Client: The target is the tail fiber assembly protein from Teseptimavirus.

Target sequence: MRKFYNWKYSITYAYGQPTYDVIDKEGNDWYRLMCELEVRPEKWVVGVNPNGSVSWWSDGSVDGTYAPPEGGMVIVCEEFLPDYGQRWVDSEDRWELISEATKAPKEGS

Starting binder: QLFFAKGLVKRKVKELVERAENMDEALEEIIEELREEYGSDPEGLLMVAEAERFLRFFVEIYKAAQ

This is the structural model for those sequences.
Amino acid sequence: MRKFYNWKYSITYAYGQPTYDVIDKEGNDWYRLMCELEVRPEKWVVGVNPNGSVSWWSDGSVDGTYAPPEGGMVIVCEEFLPDYGQRWVDSEDRWELISEATKAPKEGS
Amino acid sequence: QLFFAKGLVKRKVKELVERAENMDEALEEIIEELREEYGSDPEGLLMVAEAERFLRFFVEIYKAAQ
């Protein structure tokens, strides 16, 4: 299991157009991580909001469809129920159910 | 949030892998084609910029893994 904390977005430029550098608190680059996962897919990639709730998930790799929630986490793991009705409890390295049923958006936030 | 066309990146990754012996050349051609196809408006240019960042890292990491 790999955890990436506290993602920050800062403005940079390509071809004169503003875009974002997306970097976690340890300096990991989101674009690089996506490419690592494309070359060597893991089982689950989960975007986690700052409050611990699930923002999005992908099975195996991320093809640029999603990006880390600002101030949140990305978790690369073997065990995950693909459902929005969970939150990450970081002190215990586990998922917990928020409610009996959750109305999940089809797309990420 | 950062989005580019969902299937576009996957198709370009496949093309890069198919052209692995000339991957640096393939990368530059793909980026130029994206700029020509999508570069006429600000939303297209943003999509190209995001795709370019992904594809450049992909080539770096793929080559290092070989």
């Amino acid at each position: 299991m790999r955890k990436f904390y506290n993602w920050k977005y800062s403005i940079t430029y390509a071809y004169g157009q503003p875009t974002y550098d997306v970097i976690d608190k340890e300096g990991n680059d989101w674009y690089r991580l996506m490419c690592e996962l494309e070359v060597r897919p893991e089982k689950w990639v989960v975007g986690v909001n700052p409050n611990g709730s699930v923002s999005w998930w992908s099975d195996g790799s991320v093809d640029g469809t999603y990006a880390p929630p600002e101030g949140g986490m990305v978790i690369v793991c073997e065990e995950f129920l693909p459902d929005y009705g969970q939150r990450w409890v970081d002190s215990e390295d586990r998922w917990e159910l928020i409610s009996e049923a959750t109305k999940a958006p089809k797309e990420g936030s | 949030q950062l989005f580019f066309a969902k299937g576009l990146v996957k198709r370009k990754v496949k093309e890069l892998v198919e052209r692995a012996e000339n991957m640096d050349e393939a990368l530059e051609e793909i980026i130029e084609e994206l700029r020509e196809e999508y570069g006429s408006d600000p939303e297209g240019l943003l999509m190209v910029a995001e795709a370019e960042r992904f594809l450049r890292f992909f080539v770096e990491i793929y080559k290092a893994a070989q």

Consultant: Every structure and binding outcome discussed here is a computed prediction, not a measurement.

Client: Is the I61F variant predicted to bind better than the starting design?

Consultant: No, it's predicted to be a poorer binder, so the start remains the current lead. I61, in the binder's third helix, rests against target helix residues R32, C35, E36 and V39. With the bulkier phenylalanine, the binder has no reliable placement, so contacts can't tell us why.

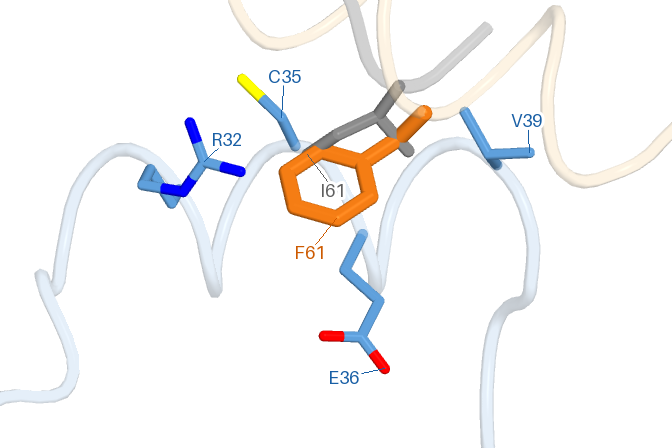
I61F beside target R32, C35, E36 and V39, with the old side chain gray, the new one orange and target residues blue. Throughout, dashed lines are the polar contacts of just the one model drawn; the text goes by what most predictions agree on, which may be fewer bonds.

Client: With V9I, E50Q and I61F together, is predicted binding stronger or weaker?

Consultant: Stronger, and this variant becomes the current lead. In the first helix, I9 reaches target D63, where valine had no steady contact. In the third, Q50 trades glutamate's hydrogen bonds to target T19 and Y31 for packing, and bonds to the target's Y20 backbone. F61 touches target R32, C35 and E36. Since I61F alone fares worse, the gain probably depends on one or both of its companions.

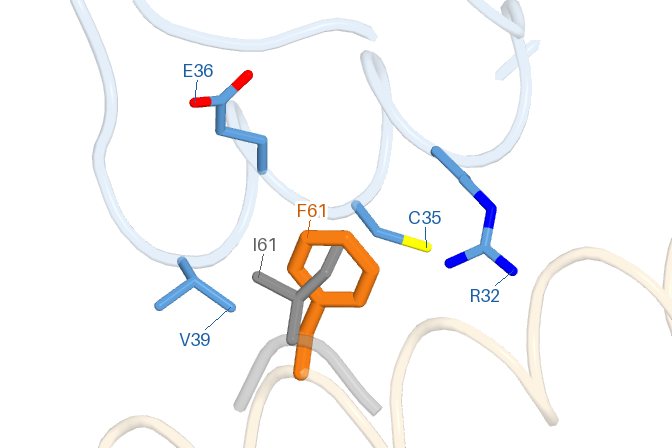
I61F in the combined variant, beside target R32, C35, E36 and V39.

Client: True or false: relative to the current lead, V13I, R53Q and F57P would favor binding.

Consultant: False; they're predicted to disfavor it greatly. In the lead, V13 touches target E38, R53 forms salt bridges with target D21 and D29, and F57 lies against target Y31 and R32. The variant can't be placed with confidence. Removing the charge and putting proline inside the third helix are both plausible causes.

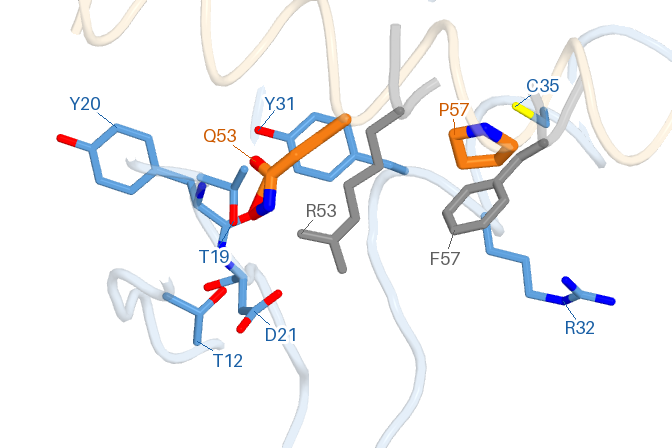
R53Q and F57P near target D21, Y31, R32 and C35.

Client: If F4L were made, would binding suffer?

Consultant: No, predicted binding improves greatly, and F4L joins the current lead. In the binder's N-terminal loop, F4 touches target G64. Leucine keeps that contact and adds a hydrogen bond between their backbones, while binder K6 reaches target G108. The smaller side chain may let the loop settle closer, outweighing Q50's lost contacts with target T19 and Y20.

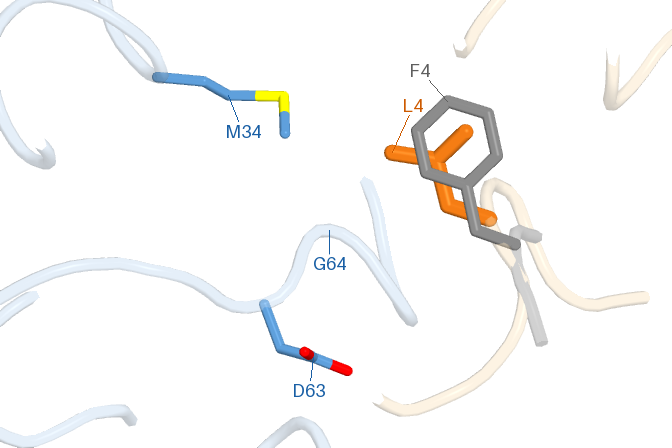
F4L beside target M34, D63 and G64.

Client: Is the L45R version a better binder than the current lead?

Consultant: No, it's predicted to be much poorer. Both side chains touch target Q17 from the third helix, so the added charge finds no salt bridge. Elsewhere, binder G7 loses its hydrogen bond to target D63, and Q50 leaves target Y31, suggesting a wider disturbance.

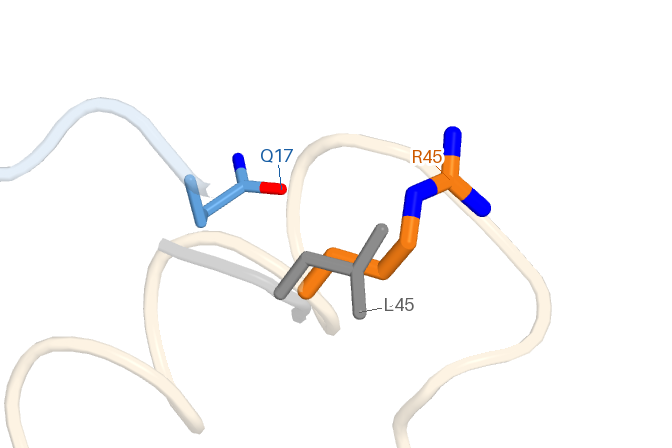
L45R beside target Q17.

Client: Which better describes the variant with E52G, R56H and F58R: stronger than the current lead, or weaker?

Consultant: Far weaker, by prediction. G52 replaces side-chain packing against target Y15 with a backbone hydrogen bond, and H56 only grazes that tyrosine, which arginine leaned on. R58 gains a salt bridge to target D63 but gives up phenylalanine's contacts with target E38 and V39. Lost packing and a helix loosened by glycine could both contribute.

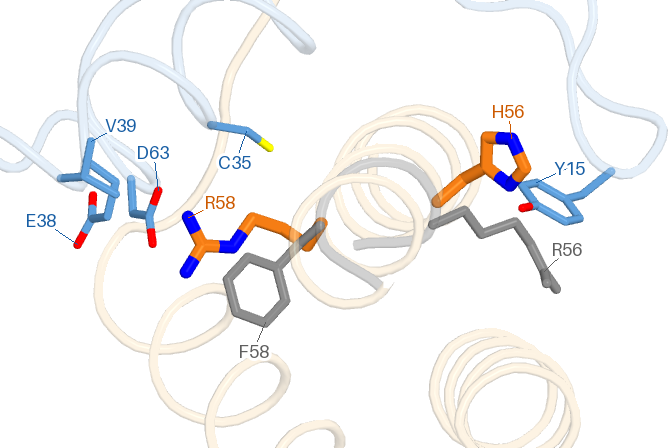
F58R and R56H with target Y15, C35, E38, V39 and D63.

Client: True or false: K6E, L45F and F54W together would favor binding.

Consultant: False; predicted binding falls sharply, with no dependable bound structure. In the lead, K6 touches target G108 and bonds to the S109 backbone, L45 meets target Q17, and F54 sits against target M34 and C35. Charge reversal or crowding by tryptophan might be responsible, but their effects can't be separated.

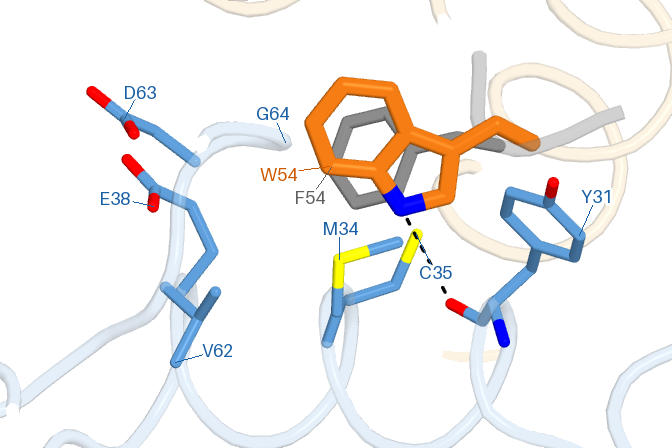
F54W among target Y31, M34, C35 and E38.

Client: Would binding suffer with F57I?

Consultant: No, it's predicted to improve, so F57I is carried into the current lead. Phenylalanine here contacts target Y31 and C35. Isoleucine keeps both and adds target R32, which also regains its salt bridge with binder E60. A compact hydrophobic side chain may leave room for that arginine while preserving the helix, as proline would not.

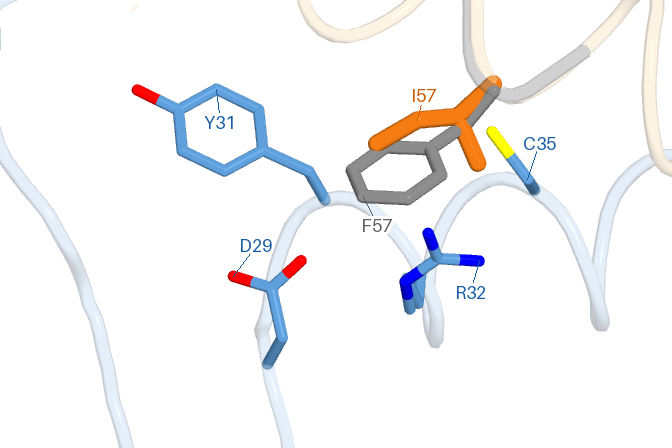
F57I beside target D29, Y31, R32 and C35.

Client: Does F3E make a better binder than the current lead?

Consultant: No, a far poorer one in the prediction. From the binder's loop, F3 nestles among target V22, W30, Y31, Y66 and A67, and shares a backbone hydrogen bond with target T65. Glutamate retains only Y66. This largely hydrophobic pocket probably offers little to repay a carboxylate for leaving water.

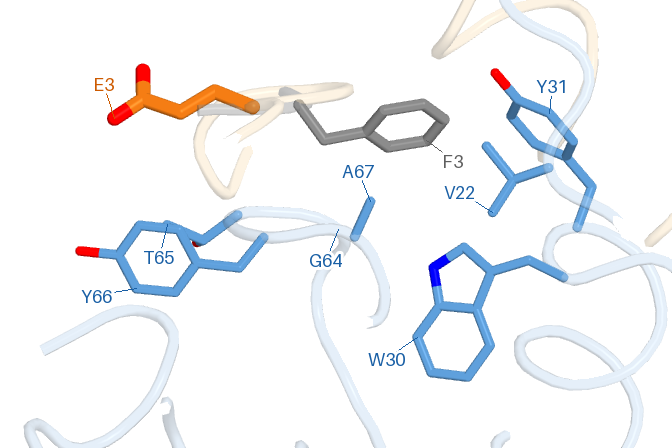
F3E among target V22, W30, Y31, Y66 and A67.

Client: Is the variant with I9N, R53Q and F54L stronger or weaker?

Consultant: It's predicted to be much weaker, and its position on the target is uncertain. In the lead, I9 touches target D63, F54 covers target M34 and C35, and R53 pairs with target D21 while contacting A14, Y15, Y20 and Y31. With all those sites altered at once, no single substitution can take the blame.

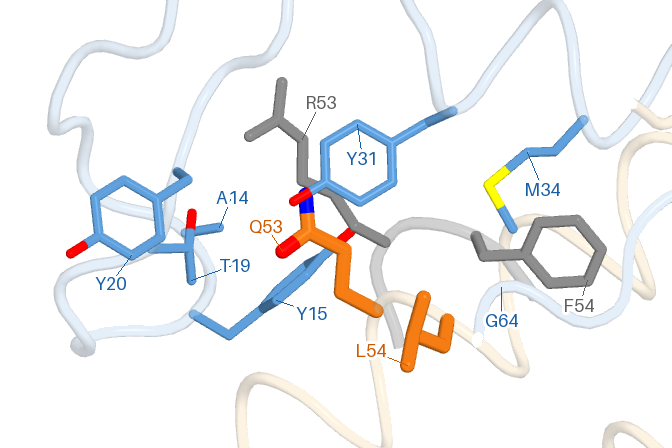
R53Q and F54L, laid onto the earlier design's pose, near target Y15, Y20, Y31 and M34.

Client: True or false: I9M would favor binding.

Consultant: False; it's expected to disfavor binding strongly. Isoleucine rests against target D63, whereas methionine hardly reaches it. Binder K6 also loses target S109, and V13 loses target E38. A branched, less flexible side chain may better steady this end of the first helix.

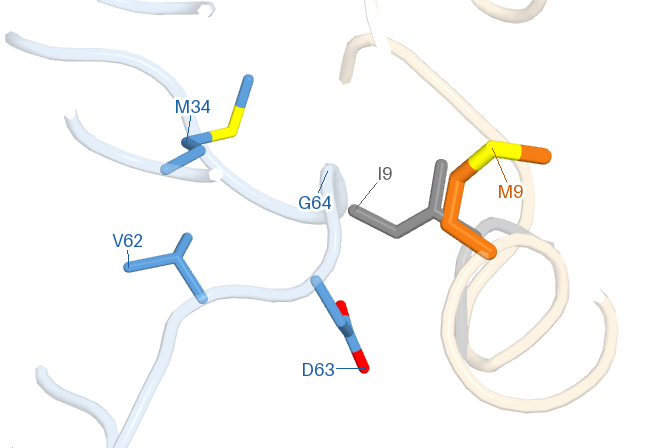
I9M beside target M34, V62, D63 and G64.

Client: If K10Q were made, would binding suffer?

Consultant: Yes, predicted binding suffers badly. From the first helix, K10 makes a salt bridge with target E38, hydrogen-bonds to S61 and touches D63. Glutamine holds no steady contact, which suggests that this acidic patch needs lysine's charge and reach.

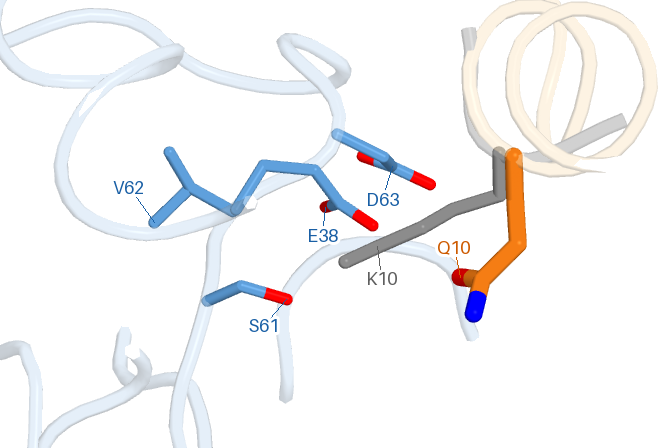
K10Q beside target E38, S61, V62 and D63.

Client: Is the F3V version better than the current lead?

Consultant: No, its modelled binding is far poorer. Like glutamate, valine keeps only target Y66 of phenylalanine's partners, and binder L4 loses its backbone bond to target G64. Hydrophobicity alone seems insufficient: the side chain probably has to fill the pocket too.

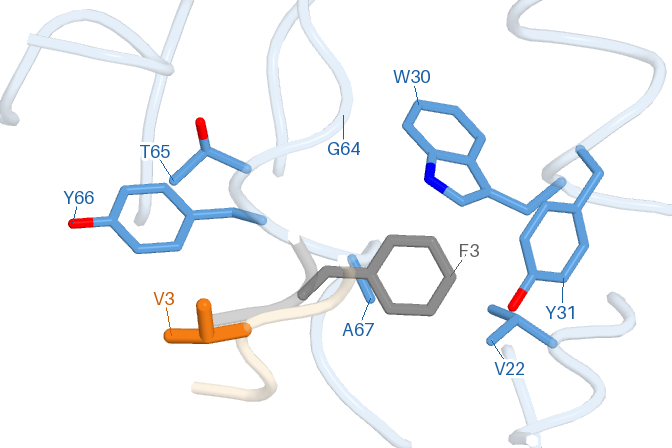
F3V among target V22, W30, Y31, Y66 and A67.

Client: Which describes E52M: a stronger binder or a weaker one?

Consultant: A much weaker one, as predicted. Either side chain lies against target Y15 from the third helix, and binder R56 even gains a hydrogen bond there. Binder K6 loses target S109 and A49 loses target Q17, but the contacts don't clearly explain so large a drop.

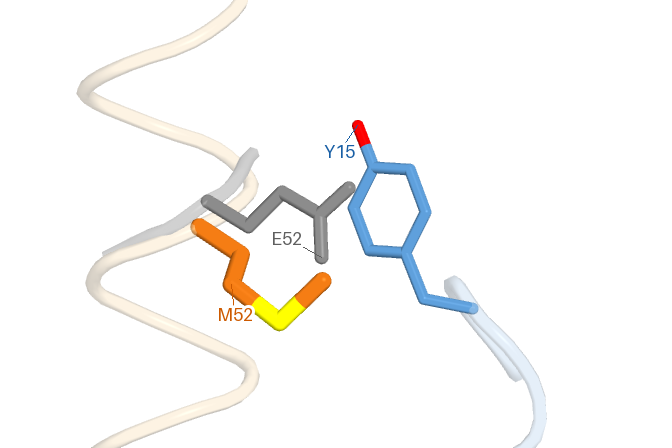
E52M beside target Y15.

Client: True or false: L2P, F3Y and K10Y together would favor binding.

Consultant: False; computed binding is far worse. P2 loses leucine's contact with target Y66 and only brushes Y20. Y3 keeps just target Y66 and A67 in the pocket, and Y10 lacks lysine's bonds to target E38 and S61. Any of these could loosen the binder's N-terminal grip.

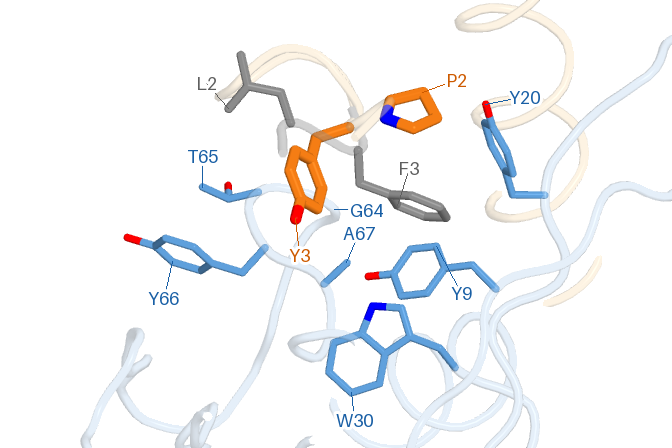
F3Y and L2P near target Y20, W30, Y66 and A67.

Client: Would I9R hurt binding?

Consultant: Yes, predicted binding declines. Where isoleucine simply touches target D63, arginine forms salt bridges with target E38 and D63 and bonds to the V62 and D63 backbones. However, binder K10 loses its bonds to target E38 and S61, so arginine may be competing with its neighbor.

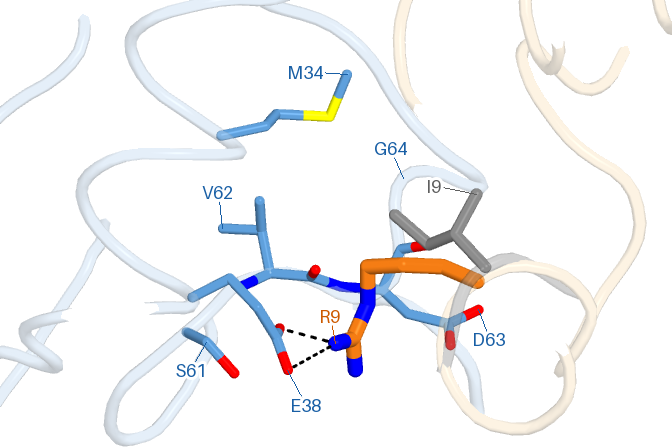
I9R beside target E38, S61, V62 and D63.

Client: Does the L46Y variant bind better than the current lead?

Consultant: No, it's predicted to be poorer. L46, in the third helix, contacts target strand residues T19 and Y20, while tyrosine keeps only T19. The rigid ring may follow that surface less closely.

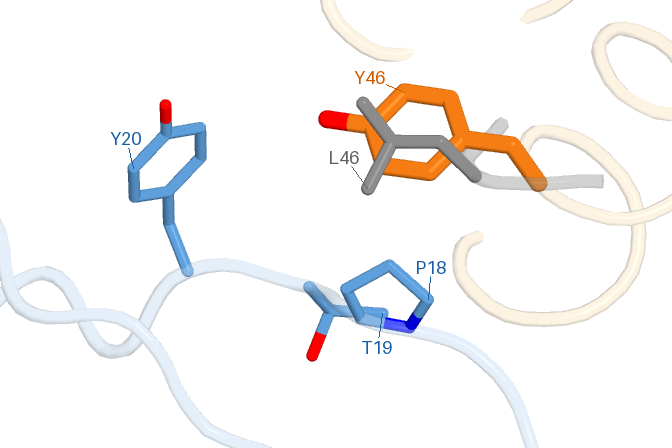
L46Y beside target P18, T19 and Y20.

Client: Is the F54H variant stronger or weaker?

Consultant: Far weaker in the prediction. Histidine keeps target M34 and adds a hydrogen bond to E38, but loses C35. Binder F3 also slips away from target V22 and W30, so a polar ring here may unsettle the neighboring hydrophobic pocket.

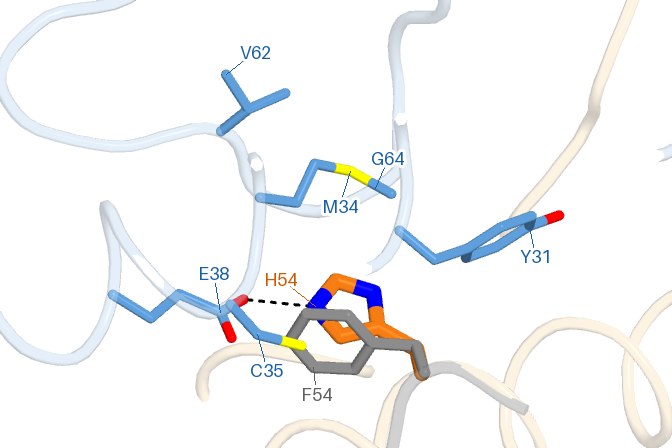
F54H among target Y31, M34, C35 and E38.

Client: True or false: G7L would favor binding.

Consultant: False; it's predicted to weaken binding greatly. The backbone of G7, in the binder's loop, hydrogen-bonds to target D63. Leucine makes no lasting contact, and binder F3 loses its backbone bond with target T65. The loop probably needs a shape that glycine adopts more easily.

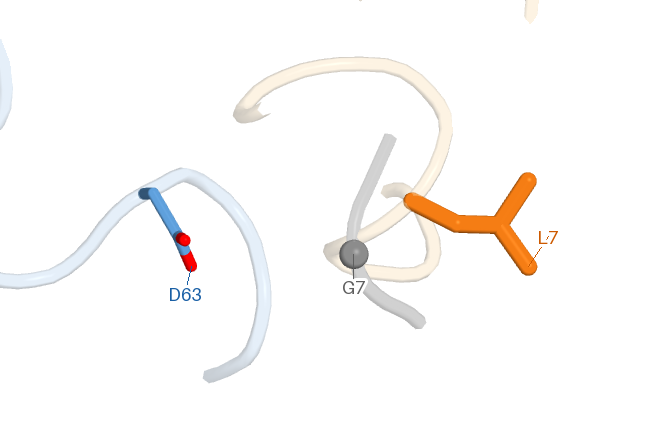
G7L beside target D63.

Client: Which design comes out best overall?

Consultant: The one carrying F4L, V9I, E50Q, F57I and I61F. It's predicted to bind far better than the start, with a confidently modelled interface.

Final binder: QLFLAKGLIKRKVKELVERAENMDEALEEIIEELREEYGSDPEGLLMVAQAERFLRIFVEFYKAAQ

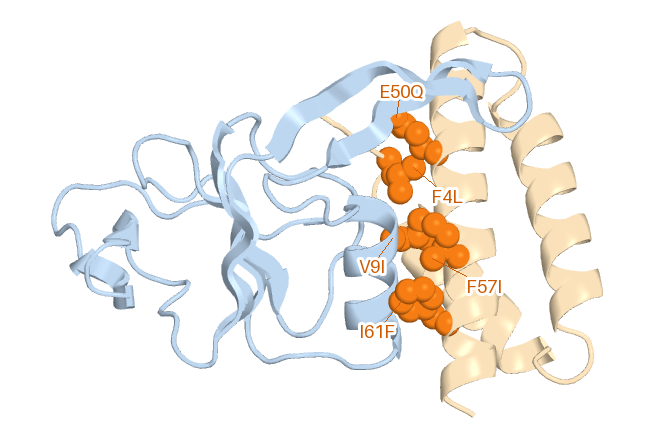
The final complex, with the target pale blue, the binder pale orange and side chains that differ from the start as orange spheres.

Client: What does this target want from a binder?

Consultant: The predictions favor a loop whose backbone bonds to target D63, G64 and T65, with phenylalanine at binder position 3 filling the hydrophobic pocket, leucine at 4 and glycine at 7. In the first helix, they favor isoleucine at 9 and lysine at 10, facing the acidic patch of target E38 and D63.

Along the third helix, they favor leucine at 46 against the target's strand, glutamate at 52 beside target Y15, and hydrophobic F54 and compact I57 against the target's helix. Binder R53, paired with target D21, looks worth keeping, as do K6 and F58, though that evidence comes only from combined substitutions.

They argue against shrinking or charging binder position 3, removing the charge at 10, adding bulk at 7 or 46, and placing arginine at 45. As I9R and F54H suggest, new polar bonds may not pay when they displace existing contacts.